Designing a nanobody against a Pedobacter DUF1801 protein

Target, a DUF1801 domain-containing protein from Pedobacter: METATVYTANNGSPAAFKAVIHRLNELCRQKLKGYDEGICYGMPAYKRNGVPELAFDFRDNCLKLYVMKHDLLNRFRQQLRGLSIGKGCIWFTRPEDLDFDVIGHILDTICGSSRTAH

Starting nanobody: QVQLVESGGGLVQAGGSLRLSCAASGSTSDIDLTGWYRQAPGKQRELVAAINDDGSANYADSVKGRFTLSRDNAKNTVYLQMNSLKPEDTAVYYCNVDRFRDYWGQGTQVTVSS

A model of the two together, with the target as the first chain:
């Protein structure tokens, strides 16, 4: 039920991000089977064999998503056009910027990759 | 291990312009994303503009068309050109760089009088 969290249409406030953060966690648990959840760099992280591979946190009105596999985000740059993207991080300033189909493919790629970080 | 120094803030009349600079030093090869945030009194700090590793920039809707972000890689410096300033742009402006942890400057005050 998408109304389980109160969502208002009037801005990108922390409340507006609650539903997408919940959905992101659900998708991570769904896609990253066998990962352990923990804390890395002070934020929630999904770890495989003690190595963090995906983390995200909401700070300063921005959801920051970190993909810790080397060069992985480069494969998705065209699908992430218009967002703030580095080599290993994405900044989302609006809940509607989260494209869960693209994020799901990123997570599949993380899970399907070898444990070799870099 | 990254140090950031902002400069260029000040008092300006509505409609005026300011140019902010953020010079980075230290372990700058670890920088992934660079952005400008601002914090008005009583509000949360918010992203204003960010520059990607390819040099393209993104802007908050509230500043789009008025602010321009640019980078001089030789100087490890990012600039925020702020034109057509409004009283609601009044805030402390912070430079931020990101590589799994945030590095922040001390901030520079921008005050736009009506």
């Amino acid at each position: 039920m998408e109304t389980a969290t109160v969502y208002t249409a009037n801005n990108g406030s922390p409340a507006a991000f609650k539903a997408v953060i919940h959905r992101l966690n659900e998708l991570c648990r769904q896609k990253l089977k066998g990962y352990d959840e923990g804390i890395c760099y002070g934020m929630p992280a999904y770890k495989r064999n003690g190595v963090p591979e995906l983390a995200f946190d909401f700070r300063d009105n921005c959801l920051k998503l970190y993909v810790m596999k080397h060069d992985l985000l480069n494969r998705f740059r065209q699908q992430l056009r218009g967002l703030s993207i580095g080599k290993g991080c994405i900044w989302f300033t609006r809940p509607e910027d989260l494209d869960f189909d693209v994020i799901g493919h990123i997570l599949d790629t993380i899970c399907g990759s070898s444990r070799t970080a870099h | 291990q990254v140090q950031l120094v902002e400069s260029g803030g000040g008092l300006v009349q509505a409609g005026g312009s300011l140019r902010l600079s953020c010079a980075a030093s230290g372990s700058t090869s670890d920088i992934d994303l660079t952005g400008w945030y601002r914090q008005a009194p009583g509000k949360q700090r918010e992203l204003v503009a960010a520059i990607n590793d390819d040099g393209s920039a993104n802007y908050a809707d509230s500043v789009k068309g008025r602010f321009t972000l640019s980078r001089d890689n030789a100087k490890n410096t990012v600039y925020l050109q702020m034109n057509s300033l409004k009283p609601e742009d009044t805030a402390v402006y912070y430079c931020n760089v990101d590589r799994f942890r945030d590095y922040w400057g001390q901030g520079t005050q921008v005050t736009v009088s009506s």

The site spans target strands bearing Lys64, Tyr66, Cys89 and Trp91, the loop from Leu83 to Gly88, and flanking residues such as Tyr41 and Asp60. The nanobody meets it with its CDR loops and framework. Numbering is sequential along each chain, with no antibody scheme. All structures and binding changes here are computed predictions, not observations. Each mutant is made from and compared with the reference, the best design so far.

1. Problem: What does D30N+R99S, in CDR1 and CDR3, do? Solution: Predicted affinity rises, and this mutant becomes the reference. Neither old residue holds a steady contact, nor does Asn30, but Ser99 hydrogen-bonds through its backbone to target Tyr66. The pose shifts, bringing binder Tyr37 against target Lys64 and binder Leu47 against target Asp60 and Cys62. Neither replacement can be credited alone.

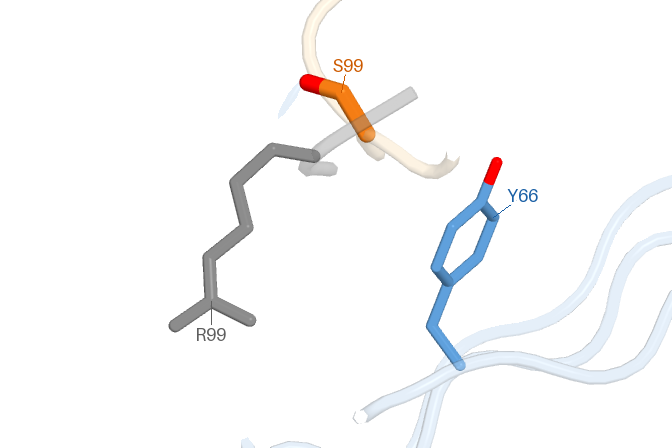
R99S near target Tyr66, with the old side chain gray, the new one orange and target residues blue. In every panel, a dashed line is a polar contact in that particular model; the text goes by what most predictions agree on, which may be fewer bonds.

2. Problem: How does N58G in CDR2 fare? Solution: It is expected to hurt. Asn58 hydrogen-bonds to target Ser84 and the backbone of Gly82, whereas glycine only grazes target Leu83, and the pose moves. The amide probably helps secure this edge of the site.

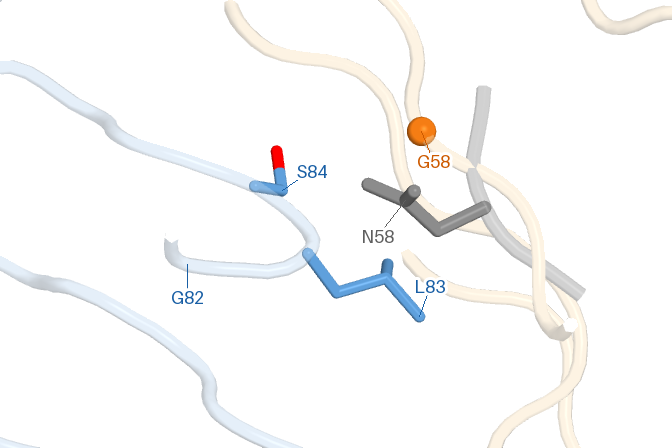
N58G with target Gly82, Leu83 and Ser84.

3. Problem: What follows from S56R, also in CDR2? Solution: Predicted affinity falls. Neither serine nor arginine has a steady target partner, so local contacts offer no explanation. Elsewhere, the framework contacts gained in mutant 1 disappear.

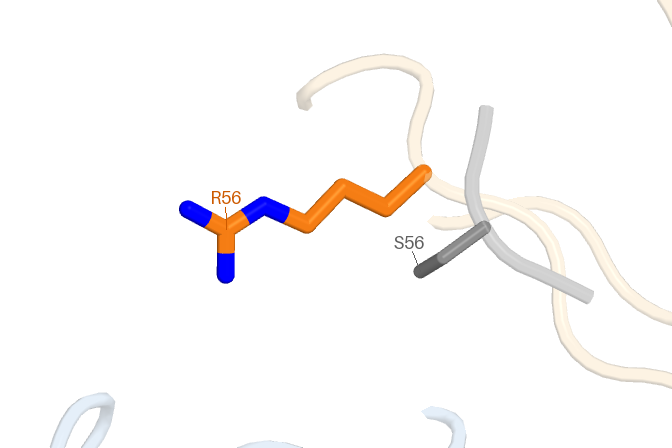
S56R, with no target residue close enough to show.

4. Problem: What happens when D98E lengthens a CDR3 acid? Solution: The model predicts weaker binding. Asp98 lies against target Gly86 and Cys89 and hydrogen-bonds to the Lys87 backbone. Glutamate instead forms a salt bridge with target Lys64 and a hydrogen bond with Tyr66. Binder Tyr37 loses its packing with that lysine, so the new bridge may come at its neighbours' expense.

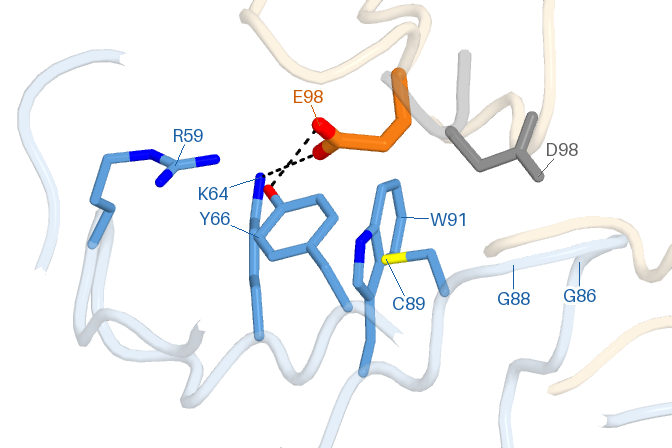
D98E with target Lys64, Tyr66, Cys89 and Trp91.

5. Problem: What is the effect of D32E+L33A+Y59H+V97Q, across all three CDRs? Solution: Predicted affinity falls sharply, and the pose shifts. Glu32 lacks the aspartate's hydrogen bond to the target Lys87 backbone. Ala33 keeps target Trp91 and adds a backbone bond to Ile85, but gives up leucine's packing along the loop. His59 and Gln97 only brush the target. The CDR1 losses are plausible causes, though neither is isolated.

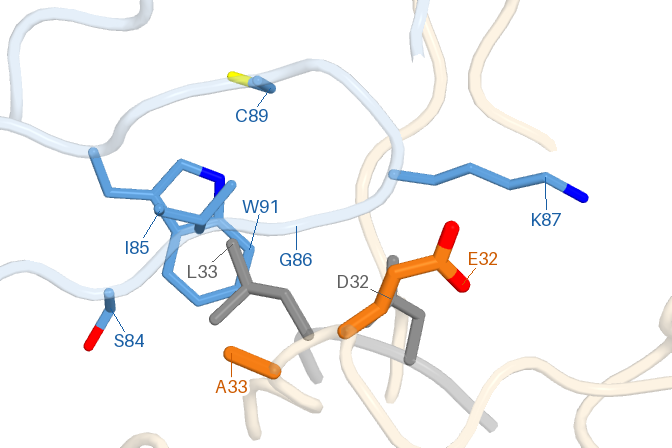
L33A and D32E with target Ser84 to Lys87 and Trp91.

6. Problem: What about L33Y+D98L, in CDR1 and CDR3? Solution: It is expected to hurt badly. The mutant cannot be placed reliably, so its contacts are unknown. Tyrosine may crowd the space Leu33 fills between the target loop and Trp91, and leucine cannot supply Asp98's side-chain hydrogen bonding.

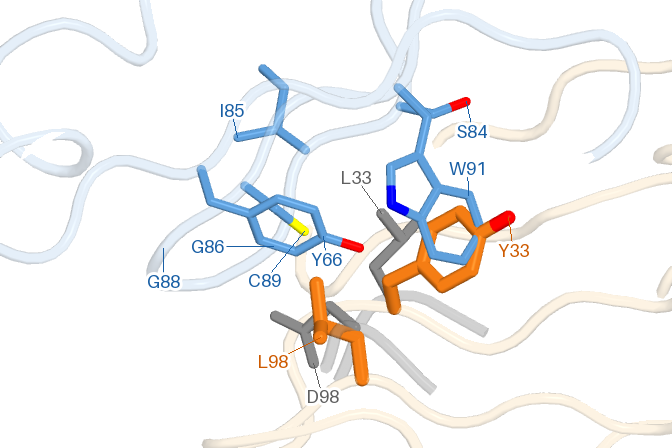
L33Y and D98L overlaid on the reference pose, with target Tyr66, Ile85, Cys89 and Trp91.

7. Problem: What does D102A do at the end of CDR3? Solution: Predicted binding weakens. Asp102 only skims target Arg59, and alanine has no lasting contact. Removing a negative charge near this basic residue may matter, and the framework contacts gained in mutant 1 are also lost.

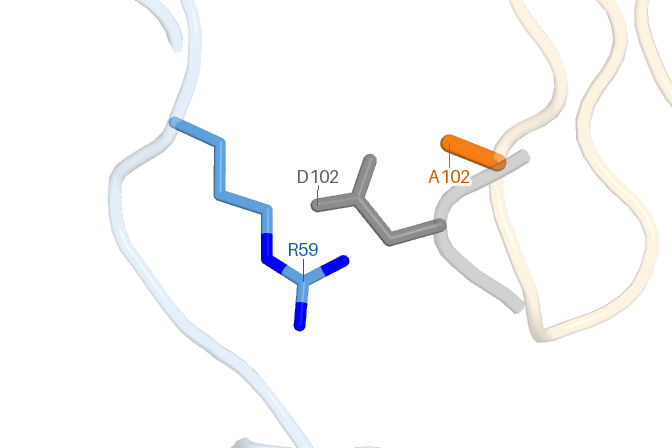
D102A beside target Arg59.

8. Problem: How does L33I+T34D+D53E+F100Y, spanning the CDRs, fare? Solution: Predicted affinity drops steeply, and no dependable pose emerges. In the reference, Leu33 and Thr34 face target Trp91, Asp53 lies near Arg77, and Phe100 rests on Tyr41, Tyr66 and Met68. A charge beside the tryptophan could be costly, but the replacements cannot be judged separately.

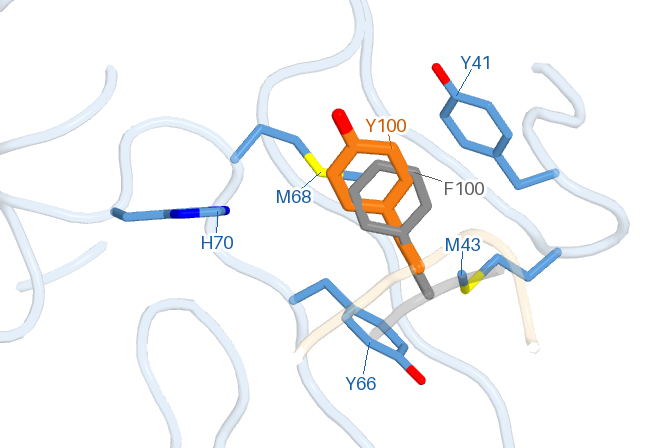
F100Y with target Tyr41, Tyr66 and Met68.

9. Problem: What comes of D32Q in CDR1? Solution: It is expected to hurt greatly. Asp32 lies against target Gly86 and Lys87 and hydrogen-bonds to the latter's backbone. Glutamine bonds to the Gly88 and Cys89 backbone instead, in a shifted pose. A short acid apparently suits this lysine-bearing loop better than a longer, neutral amide.

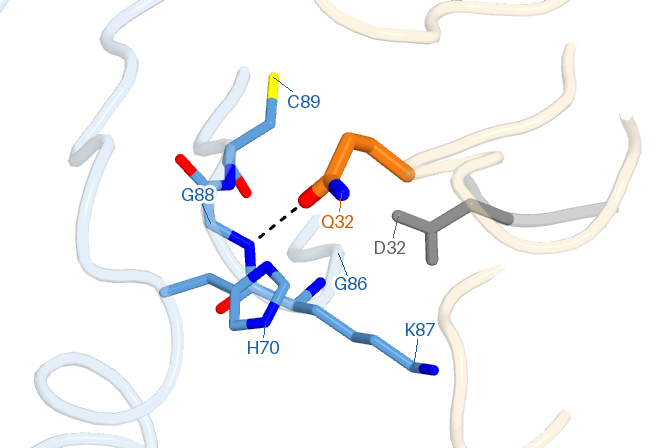
D32Q with target Gly86 to Cys89, the old binder overlaid on the new pose.

10. Problem: What does N30D+L33M+D54E+S99D, across the CDRs, change? Solution: Predicted affinity is about level, and the reference stays. Flexible, nonpolar Met33 keeps most of leucine's partners, trading target Gly86 for Cys89. Positions 30 and 54 remain out of steady contact, and Asp99 loses the bond to target Tyr66. As the pose shifts, binder Asp53 pairs with target Lys87, perhaps offsetting losses.

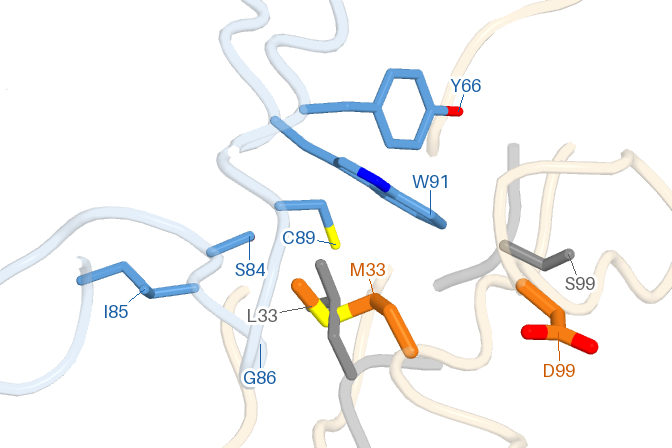
L33M and S99D with target Tyr66, Ile85, Cys89 and Trp91.

11. Problem: How does N52F in CDR2 turn out? Solution: A large fall in affinity is predicted, with no trustworthy pose. Asn52 hydrogen-bonds to the backbone of target Leu83 and Ile85. A phenyl ring cannot make those bonds and is probably too bulky here.

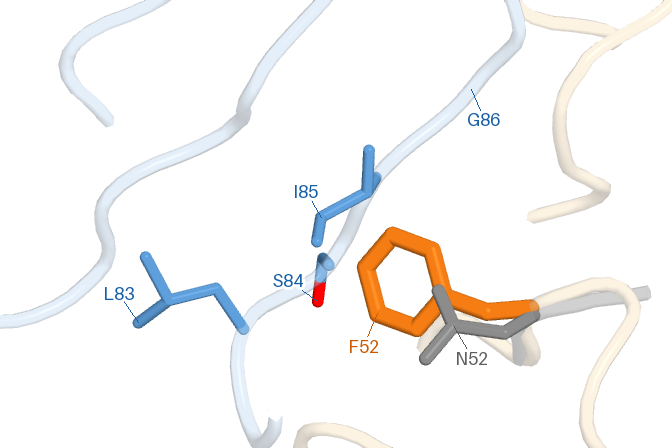
N52F overlaid on the reference pose, with target Leu83 to Gly86.

12. Problem: What is the effect of T34V+S56R+F100L+D102E, across the CDRs? Solution: It is expected to help, and becomes the reference. Glu102 forms salt bridges with target Arg59 and Lys64 that the shorter aspartate lacks, despite nearing acidic Asp60. Leu100 keeps phenylalanine's partners, and Val34, like threonine, just touches target Trp91. Arg56, unfavorable alone, sits near the like-charged target Arg81. Glutamate's reach is the likeliest benefit, though it is not isolated.

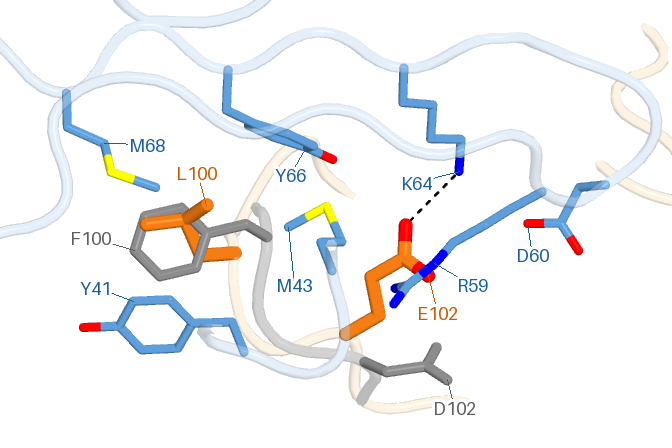
F100L and D102E with target Tyr41, Arg59, Asp60, Lys64, Tyr66 and Met68.

13. Problem: What about N52R+S99I+L100M+E102A, in CDR2 and CDR3? Solution: Predicted affinity falls a long way, and the pose is uncertain. The mutant removes both the asparagine that binds the target loop's backbone and the glutamate that pairs with target Arg59 and Lys64. Either loss could contribute.

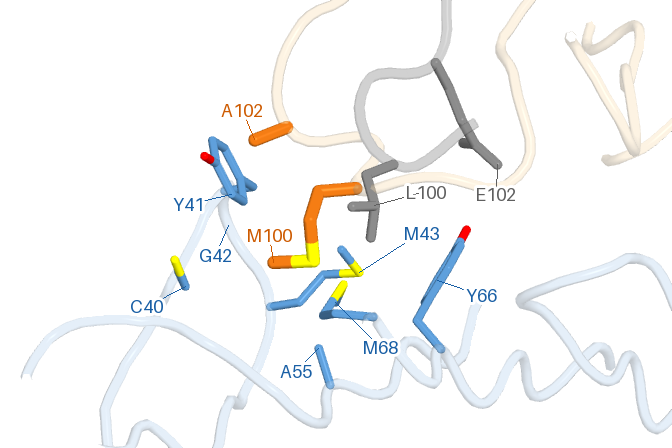
L100M and E102A with target Tyr41, Met43, Tyr66 and Met68.

14. Problem: What does S99I do alone? Solution: It is expected to hurt. Ser99 lightly touches target Tyr66, while isoleucine finds no steady partner. Binder Leu100 also loses target Tyr66, and binder Arg101 loses target Tyr41, suggesting that the branched side chain disturbs CDR3.

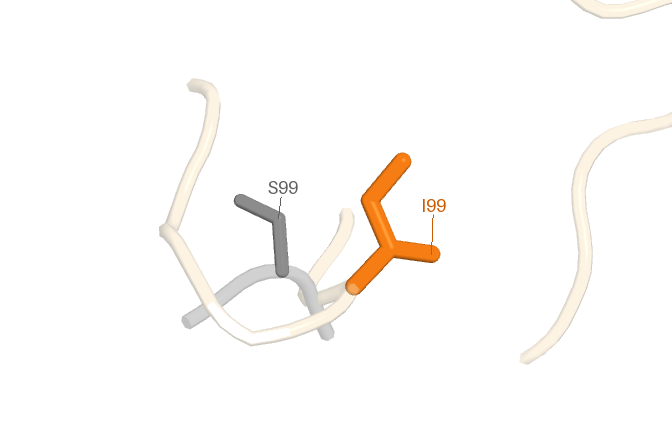
S99I, with no target residue close enough to show.

15. Problem: How does L100Y in CDR3 fare? Solution: Predicted affinity rises, making this the reference. Leucine rests on target Tyr41, Tyr66 and Met68, but tyrosine lies against Lys87 and Gly88 and hydrogen-bonds to the Asp71 backbone. A ring with a polar tip seems to suit this spot. Binder Asp98 also gains a hydrogen bond to target Tyr66. Tyr100 appears in mutant 8 too, where its companions may mask any benefit.

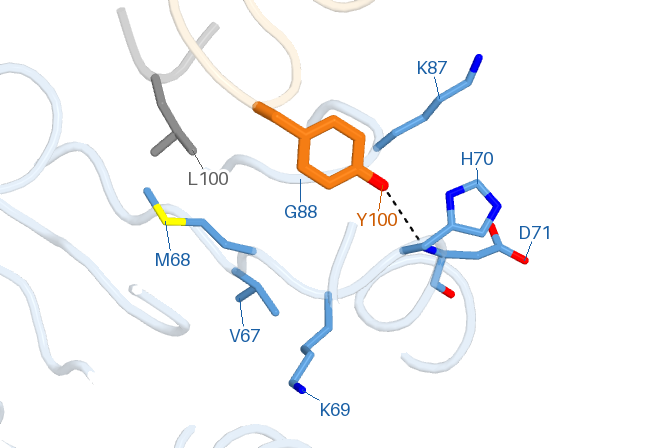
L100Y with target Met68, Asp71, Lys87 and Gly88, the old binder overlaid on the new pose.

16. Problem: What follows from L33F+N52W, in CDR1 and CDR2? Solution: The model predicts far weaker binding and settles on no reliable pose. Leu33 and Asn52 both meet the target loop at Ile85. Large rings may crowd it, and the asparagine's hydrogen bonds are forfeited.

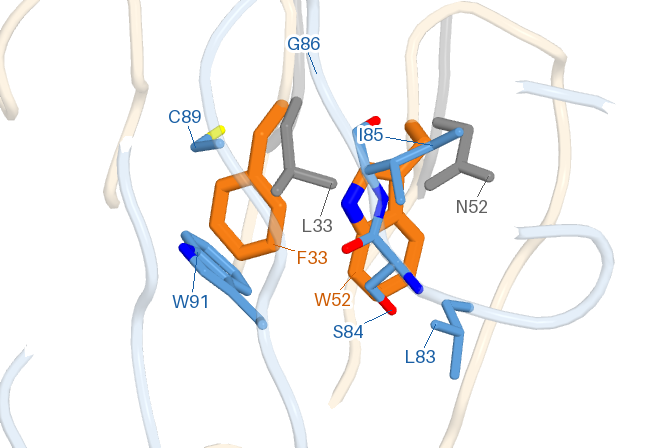
L33F and N52W overlaid on the reference pose, with target Leu83 to Gly86 and Trp91.

17. Problem: What happens with E102G in CDR3? Solution: Predicted affinity falls steeply. Glycine loses the salt bridge to target Lys64, and binder Asp98 loses its bond to target Tyr66. The bridge appears to outweigh any repulsion from target Asp60, although glycine may also loosen the loop.

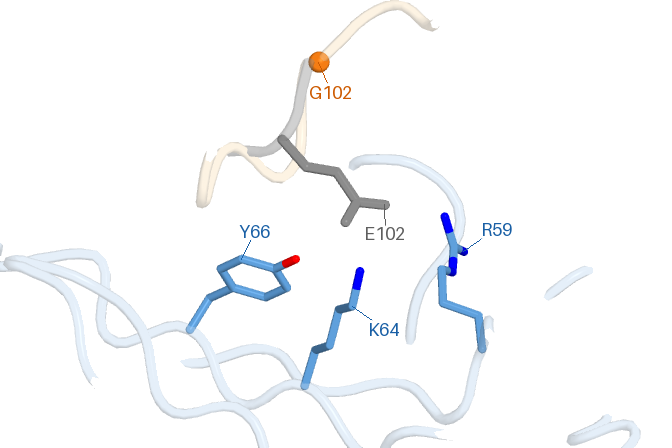
E102G with target Arg59, Lys64 and Tyr66.

18. Problem: What does G35A+Y100D, in CDR1 and CDR3, do? Solution: It is expected to hurt severely. Ala35 makes fuller contact with target Trp91 than glycine does, but Asp100 holds none of tyrosine's contacts with target Asp71, Lys87 and Gly88. Losing the ring is the more evident cost, though alanine may contribute.

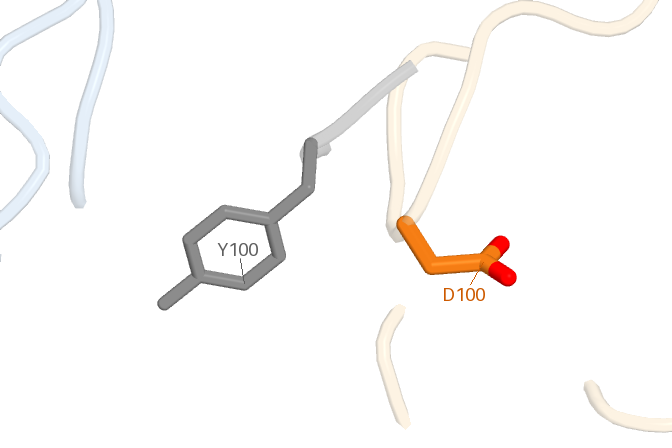
Y100D, the old binder overlaid on the new pose, with no target residue close enough to show.

19. Problem: How does L33F+S99D+Y100F+E102D, in CDR1 and CDR3, fare? Solution: Predicted affinity is much lower. Phe33 keeps most of leucine's partners, but Asp99 loses serine's backbone bond with target Cys89. Phe100, lacking the hydroxyl, gives up target Asp71 for Tyr41, Tyr66 and Met68, and Asp102 no longer pairs with target Lys64. These polar losses probably add up.

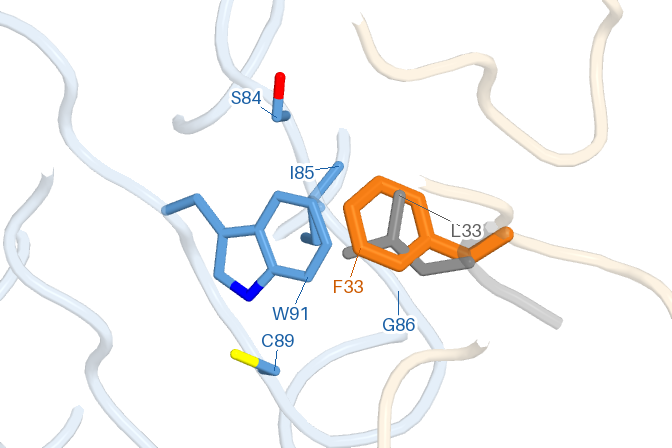
L33F with target Ser84, Ile85, Gly86, Cys89 and Trp91.

The best design is mutant 15, which carries D30N+T34V+S56R+R99S+F100Y+D102E. It has a confidently modelled interface and is predicted to bind far better than the start.

Final nanobody: QVQLVESGGGLVQAGGSLRLSCAASGSTSNIDLVGWYRQAPGKQRELVAAINDDGRANYADSVKGRFTLSRDNAKNTVYLQMNSLKPEDTAVYYCNVDSYREYWGQGTQVTVSS

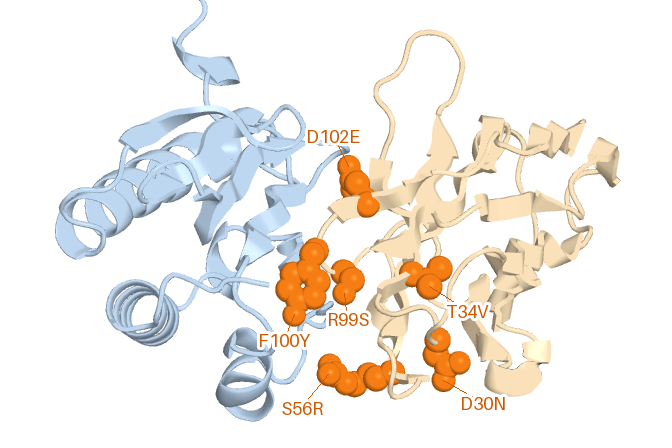
The final complex, target pale blue and binder pale orange, with side chains that differ from the start as orange spheres.

The predictions favor a binder that surrounds target Trp91 with Leu33, Tyr37, Leu47 and Ala50 and holds the neighbouring loop through short polar side chains: Asp32, Asn52 and Asn58. Position 33 seems to suit a medium, nonpolar side chain, though it is never changed alone. In CDR3 they favor Asp98 for target Tyr66 and Trp91, a small serine at 99, tyrosine at 100 to reach the target Asp71 backbone, and glutamate at 102 to pair with target Lys64.

They disfavor bulk at 52, longer side chains at 32 and 98, glycine at 58, isoleucine at 99 and removing the acid at 102. A new hydrogen bond or salt bridge is no guarantee of a predicted gain when established contacts are lost along the way.